Substitutions in a minibinder against a MaoC-like domain-containing protein

The starting design is a 66-residue minibinder of three helices, with the first two lying against its target, a MaoC-like domain-containing protein from Gammaproteobacteria. All structures and effects on binding here are computed estimates, and none has been tested by experiment.

Target sequence: MKIKKMSDIKFGMELPLFIPDTSLSAAKEFAKIVGYSGGGRFENHSQARAQGLPGALLPGIMSMGYLTRVIHEWAPSGTIQHIDTIFRAPILADHKHIISAVVTDIDEENSVIVLDLSIKNLKAETRVFGTATISIPKF

Starting design: SVSEKEKKILKKIVKFLKKKLGLKRKEDIFKNAVQIFGIVLSGIDPKKFKKAYKEAEKKVKIFLNN

Modelled complex:
């Protein structure tokens, strides 16, 4: 359900679950654009493992992009005032992940809400935990 | 101003944000493009990122308004 105004929102409301593109192909394209030449960290699973990683990784900045997408697809008229994240563990490329979010605070007077955000793998292990403060139209 | 080399990189960044990340909101594209282009301008050097970010913000704004 898309949110248009503050009265659409209830405490504990859950956003639709989202499965971002965490493919190696996506990570590799990012690395190419920025000119990253880090020996397979975003490009090759075997080379990443040779460096002591569990495989190739998704760049953290792509996670931020996906989080903003989830919020604005849910609340097209909303504005993100800020978003804070903790990267507890890396996101592995070519592994499916689920982004979830829940409304944990509603400030009716200032027309602002807070979301708790998470990115988890299929084993329900948290990779990214965050909060976002969103202004929503009153009417 | 934005050089031709920089315009080419910015086109790739915006295309990536729209096609791969699926961003549709103009302000999301702007904010994320500034972050990514800031990384490019910094030479992927954290010590240079703060200055590179300010430069990226100016150049992305010019690029998206053309």
């Amino acid at each position: 359900m898309k949110i248009k105004k503050m009265s659409d929102i209830k405490f504990g409301m859950e956003l639709p679950l989202f499965i971002p593109d965490t493919s190696l192909s996506a990570a590799k394209e990012f690395a190419k654009i920025v000119g990253y030449s880090g020996g397979g960290r975003f490009e090759n699973h075997s080379q990443a493992r040779a460096q002591g990683l569990p495989g190739a990784l998704l760049p953290g900045i792509m996670s931020m992009g996906y989080l903003t997408r989830v919020i604005h697809e849910w609340a097209p008229s909303g504005t993100i005032q800020h978003i804070d994240t903790i990267f507890r563990a890396p996101i592995l490329a070519d592994h499916k992940h689920i982004i979830s979010a829940v409304v944990t605070d509603i400030d009716e007077e200032n027309s602002v809400i807070v979301l708790d955000l998470s990115i988890k793998n299929l084993k329900a292990e948290t990779r990214v935990f965050g909060t976002a403060t969103i202004s929503i139209p009153k009417f | 101003s934005v050089s031709e080399k920089e315009k080419k990189i910015l086109k790739k960044i915006v295309k990536f944000l729209k096609k791969k990340l699926g961003l549709k909101r103009k302000e999301d594209i702007f904010k994320n493009a500034v972050q990514i282009f800031g990384i490019v301008l910094s030479g992927i050097d954290p010590k240079k990122f703060k200055k590179a970010y300010k430069e990226a913000e100016k150049k992305v704004k010019i690029f998206l308004n053309n």

On the binder's first helix, I13, F16 and L21 cover a largely hydrophobic target surface that includes F30, I33, M62 and Y66, while binder K20 forms a salt bridge with target E29. In the following loop, L23 rests on target R69, and R25 lies against target H72 and hydrogen-bonds to the target backbone at P76 and G78. The second helix runs from D28, beside target H72, to Q35, I36, I39 and V40, which together cover target I61, F30 and V34. Beyond it, binder I44 meets target Y36.

The first design carries K61E, in the binder's third helix, and predicted affinity is about unchanged. Neither lysine nor glutamate makes lasting contact with the target, which probably explains why reversing the charge matters so little. The starting design remains the running best.

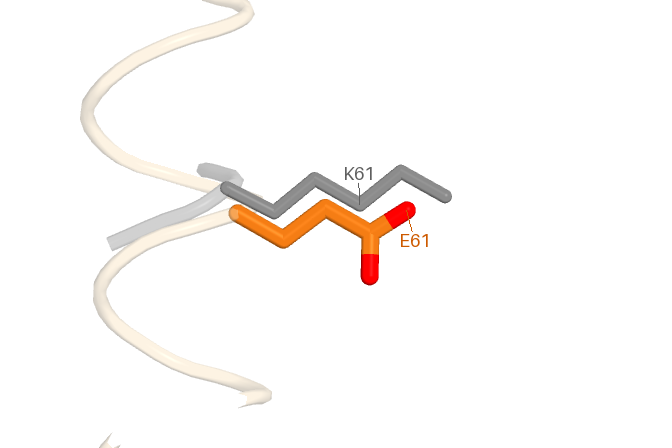
K61E, with the old side chain in gray and the new in orange; target residues, blue in other close-ups, are too distant to appear. Throughout, dashed lines are the polar contacts of just the one model drawn; the text goes by what most predictions agree on, which may be fewer bonds.

With L21D, in the first helix, predicted affinity falls sharply. Leucine sits against target M62 and Y66, with a backbone hydrogen bond to target R69, whereas the aspartate variant cannot be placed reliably on the target. The likely cause is the cost of burying a charge against nonpolar side chains.

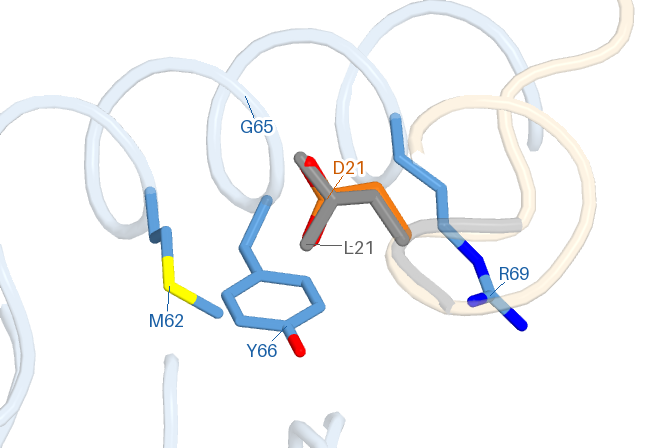
L21D, overlaid on the earlier design's pose, with target M62, G65, Y66 and R69.

I39V, in the second helix, leaves the modelled interface about as good as before and is not kept. The shorter side chain touches target Y36 in place of V34. Elsewhere, binder K12 gains target I33 and binder L21 loses target M62. A slightly smaller branched hydrophobic residue seems to serve equally well.

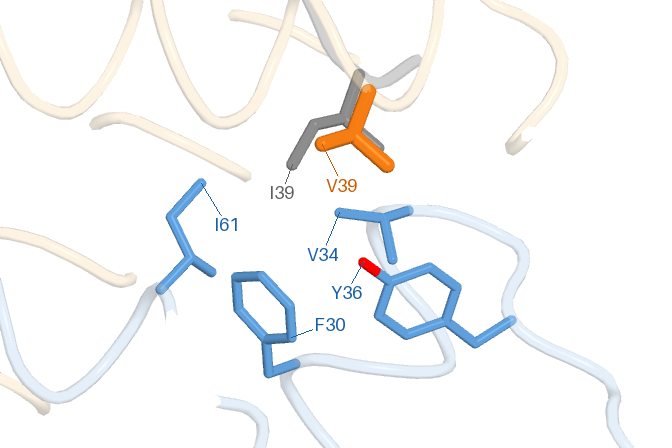
I39V with target F30, V34, Y36 and I61.

The modelled interface deteriorates with D28F, early in the second helix. Aspartate both touches and hydrogen-bonds to target H72. Phenylalanine still touches H72 and also reaches target I80, but it cannot make the hydrogen bond, and its ring may be too bulky for this spot.

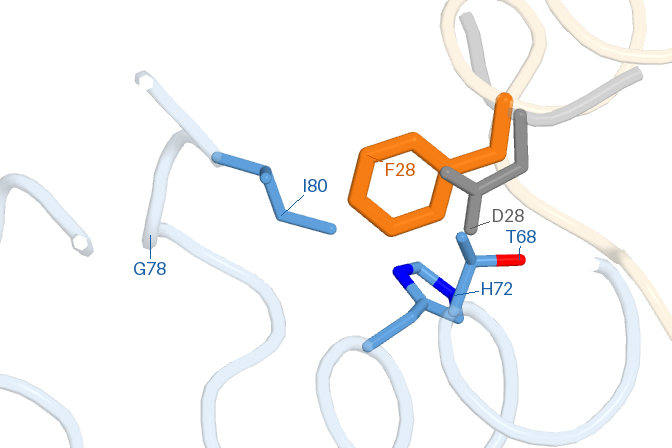
D28F with target T68, H72, G78 and I80.

L21Y lowers predicted affinity. Tyrosine retains leucine's contacts with target M62 and Y66 and adds target G65, but the backbone hydrogen bond to target R69 disappears. Accommodating the larger ring may push the binder's backbone out of position.

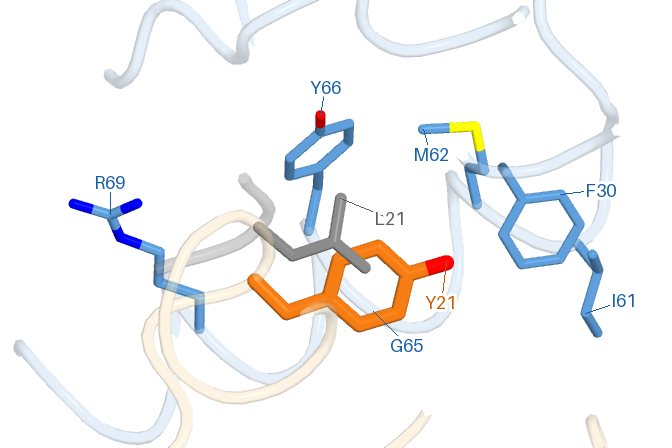
L21Y with target F30, I61, M62, G65, Y66 and R69.

Predicted affinity holds about level with I44M, in the loop after the second helix, so the running best stays the same. Methionine keeps the contact with target Y36 and extends to V34. Binder K12 takes over from I13 on target I33, binder R25 gains a hydrogen bond to target H72, and binder I39 reaches target I61. These added contacts bring no evident benefit.

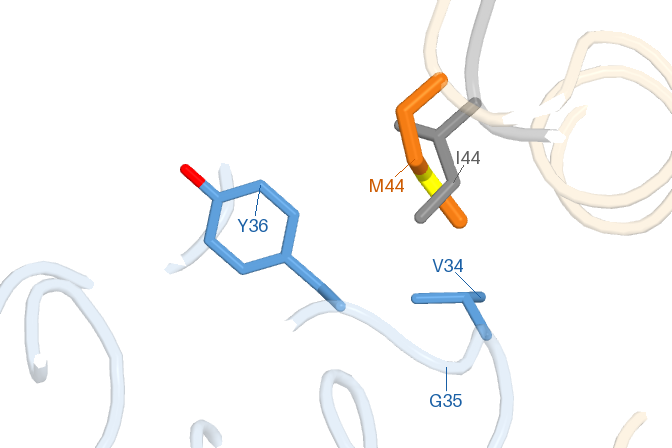
I44M with target V34, G35 and Y36.

With D28T, predicted affinity rises, and this design becomes the running best. Threonine gives up aspartate's interactions with target H72 and settles against target T68. Binder K12 again replaces I13 on target I33, and binder L21 loses target M62. Since threonine and phenylalanine both forfeit the hydrogen bond, their opposite outcomes suggest that a compact, neutral side chain fits this site better.

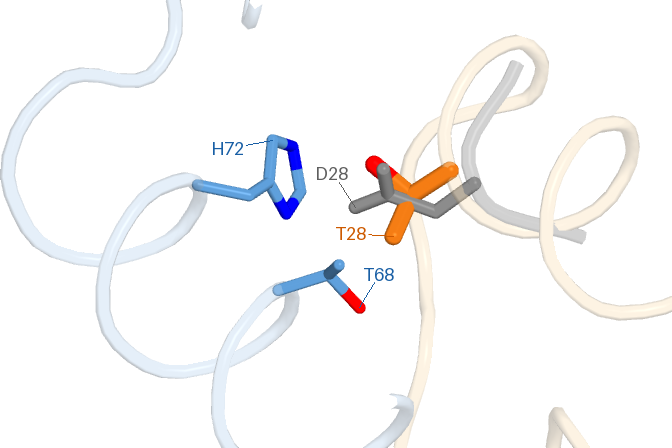
D28T with target T68 and H72.

Adding L23R, in the loop between the first two helices, makes predicted affinity fall steeply. Leucine lies against target R69, but with arginine the binder has no dependable modelled position. Setting one positive charge beside another plausibly turns a useful contact into repulsion.

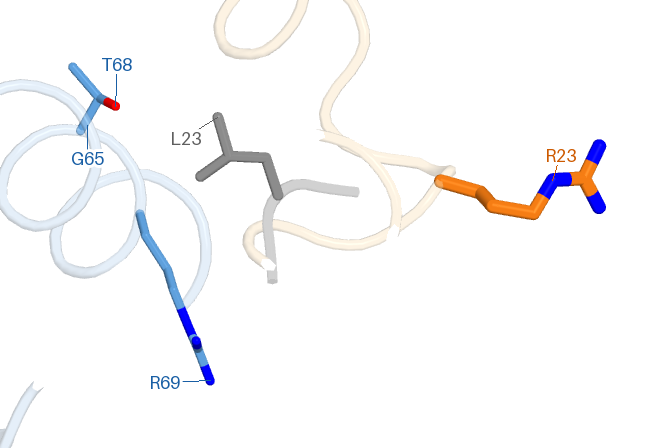
L23R, overlaid on the earlier design's pose, with target G65, T68 and R69.

K20I, in the first helix, improves the modelled interface and joins D28T in the running best. The salt bridge to target E29 gives way to a nonpolar contact with target A26, and binder L21 regains target M62. Surface salt bridges often contribute little because water competes for both charges, so this one may be cheap to lose.

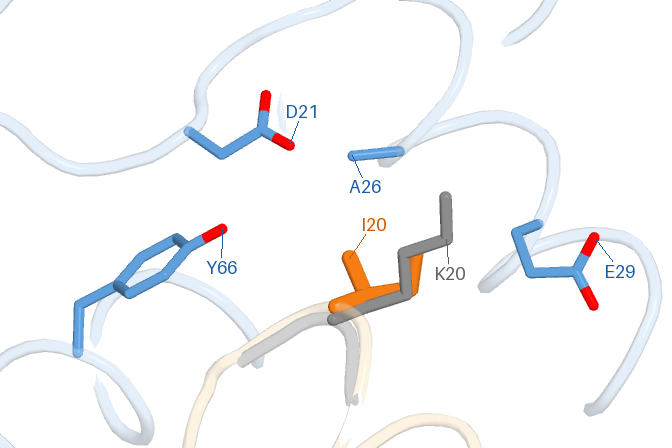
K20I with target D21, A26, E29 and Y66.

The loop substitution R25T makes little difference to predicted affinity and is not carried forward. Threonine only grazes target H72 and lacks arginine's hydrogen bonds to the target backbone at P76 and G78. Binder K31 also loses a hydrogen bond to the backbone of target I80, and binder I36 leaves target I61. New contacts from binder E27 to target H72 and T79 may compensate.

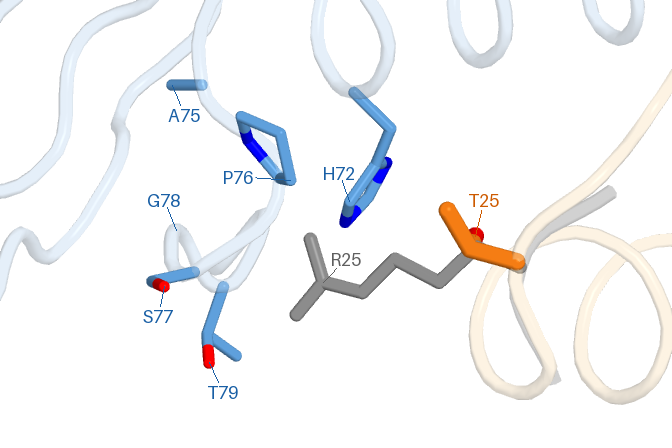
R25T with target H72 and the stretch from A75 to T79.

Predicted affinity falls with E27F, in the second helix. Glutamate makes only glancing contact with target H72, G78, T79 and I80, and phenylalanine brushes T79 alone. The hydrogen bond from binder K31 to the backbone of target I80 is lost, and the ring apparently finds no surface to bury itself against in return.

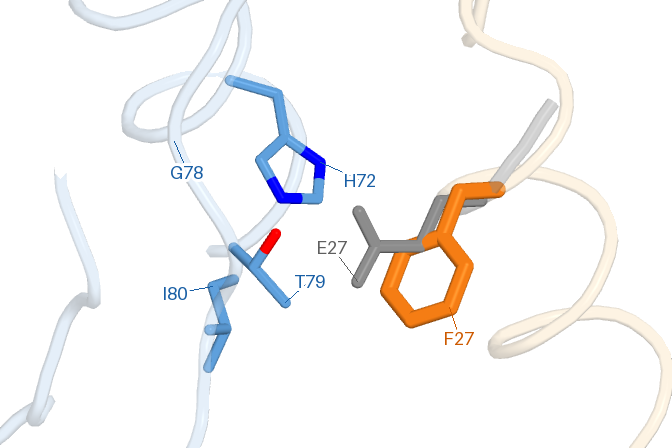
E27F with target H72, G78, T79 and I80.

With N32F, further along that helix, the modelled interface improves, and the substitution is kept alongside D28T and K20I. Asparagine hydrogen-bonds to target T68, whereas phenylalanine lies across target I61, M64 and G65. Glycine has no side chain, so it probably leaves room for a ring beside these hydrophobic residues. Binder R25 adds a hydrogen bond to the backbone of target A75, while binder I20 eases away from target A26 and binder K31 loses its bond to target I80.

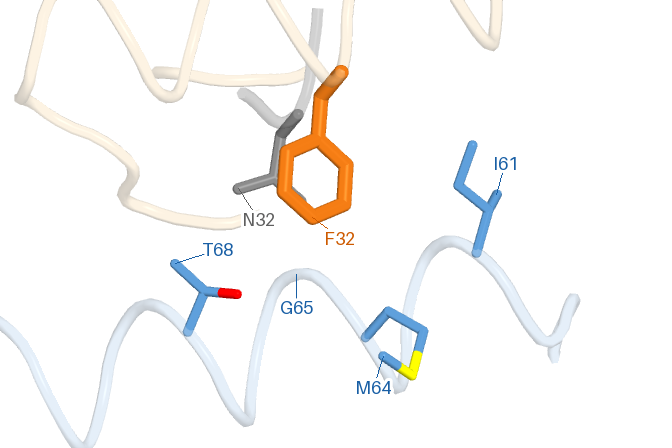
N32F with target I61, M64, G65 and T68.

I20S leaves predicted affinity about where it is, and the running best keeps isoleucine. That isoleucine now only skims target A26, M62, Y66 and R69. Serine instead hydrogen-bonds to target E29, while binder K12 loses target I33. In this setting, position 20 does not seem to need a hydrophobic side chain.

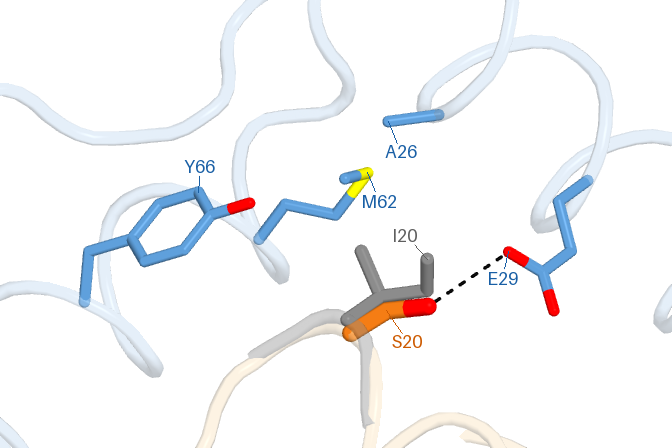
I20S with target A26, E29, M62 and Y66.

At the same position, I20D makes the modelled interface deteriorate. Aspartate, like isoleucine, makes only faint contacts, in its case with target E29, Y66 and R69, and binder I44 loses target V34. Because the small, polar serine is tolerated, a negative charge near target E29 is the likelier problem.

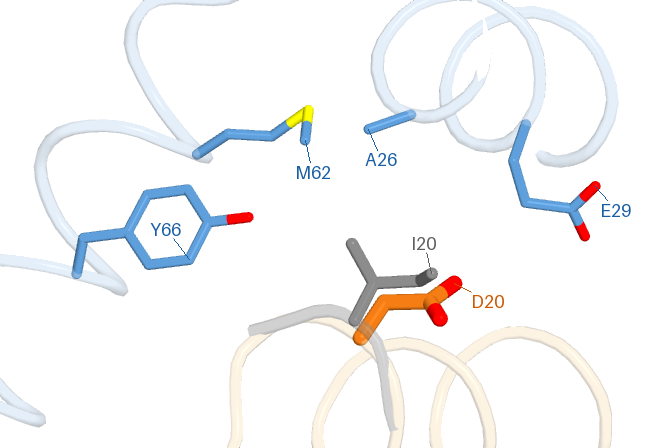
I20D with target A26, E29, M62 and Y66.

I39P brings a large fall in predicted affinity. Isoleucine rests on target V34, but proline holds no stable contact, and binder I44 comes away from target V34 and Y36. A new contact between binder F32 and target T68 does not offset this. Proline lacks the backbone hydrogen-bond donor that a helix uses, so it may distort the second helix and the following loop.

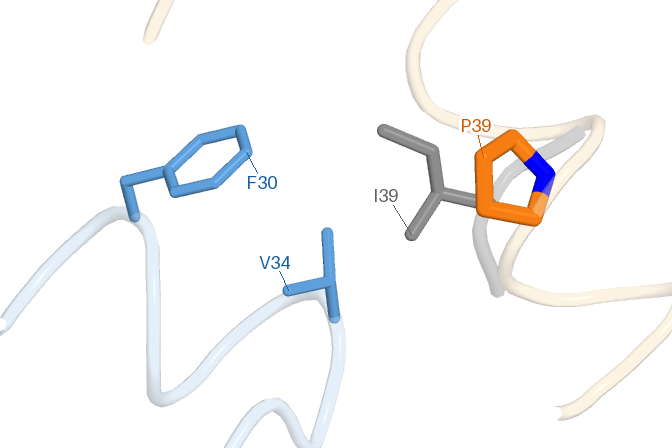
I39P with target F30 and V34.

With I44L, the modelled interface is neither clearly better nor worse, and the running best stands. Isoleucine touches target V34, G35 and Y36, and leucine keeps V34 and Y36. As with methionine, the exact shape of the hydrophobic side chain appears to matter little.

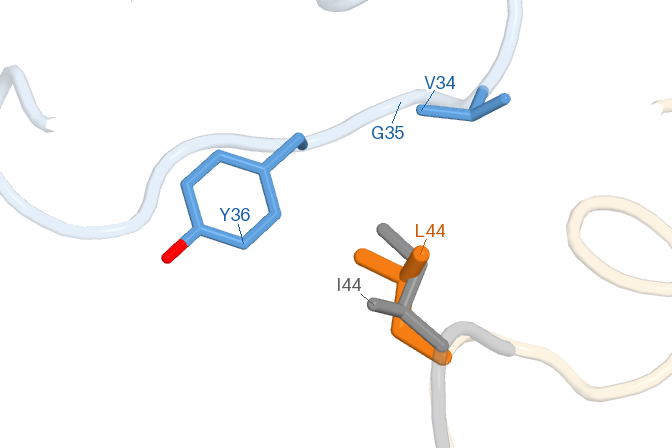
I44L with target V34, G35 and Y36.

The best design overall combines K20I, D28T and N32F. Its predicted affinity is far above that of the starting design, and its interface is modelled with confidence.

Final design: SVSEKEKKILKKIVKFLKKILGLKRKETIFKFAVQIFGIVLSGIDPKKFKKAYKEAEKKVKIFLNN

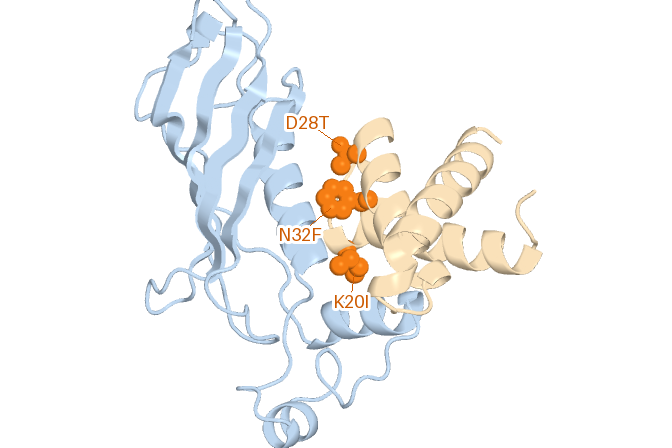
The final complex, with the target in pale blue, the binder in pale orange and the side chains changed by K20I, D28T and N32F as orange spheres.

Against this target, the predictions favor a mostly hydrophobic face on two intact helices. Binder K12, I13, F16 and L21 cover the target surface around F30, I33, M62 and Y66, while binder F32, Q35, I36, I39, V40 and I44 extend the cover from target G65, M64 and I61 to V34 and Y36. Among the binder positions varied, the preferred choices are leucine at 21 and 23, phenylalanine at 32, a compact neutral residue such as threonine at 28, and an uncharged one at 20. Position 39 accepts isoleucine or valine, and 44 accepts isoleucine, leucine or methionine. Binder R25 supplies hydrogen bonds to a target loop, although threonine does about as well.

The predictions weigh most heavily against aspartate at binder position 21, arginine at 23 beside target R69, and proline at 39. They also disfavor aspartate at 20 near target E29, and the bulky aromatic residues tried at 21, 27 and 28.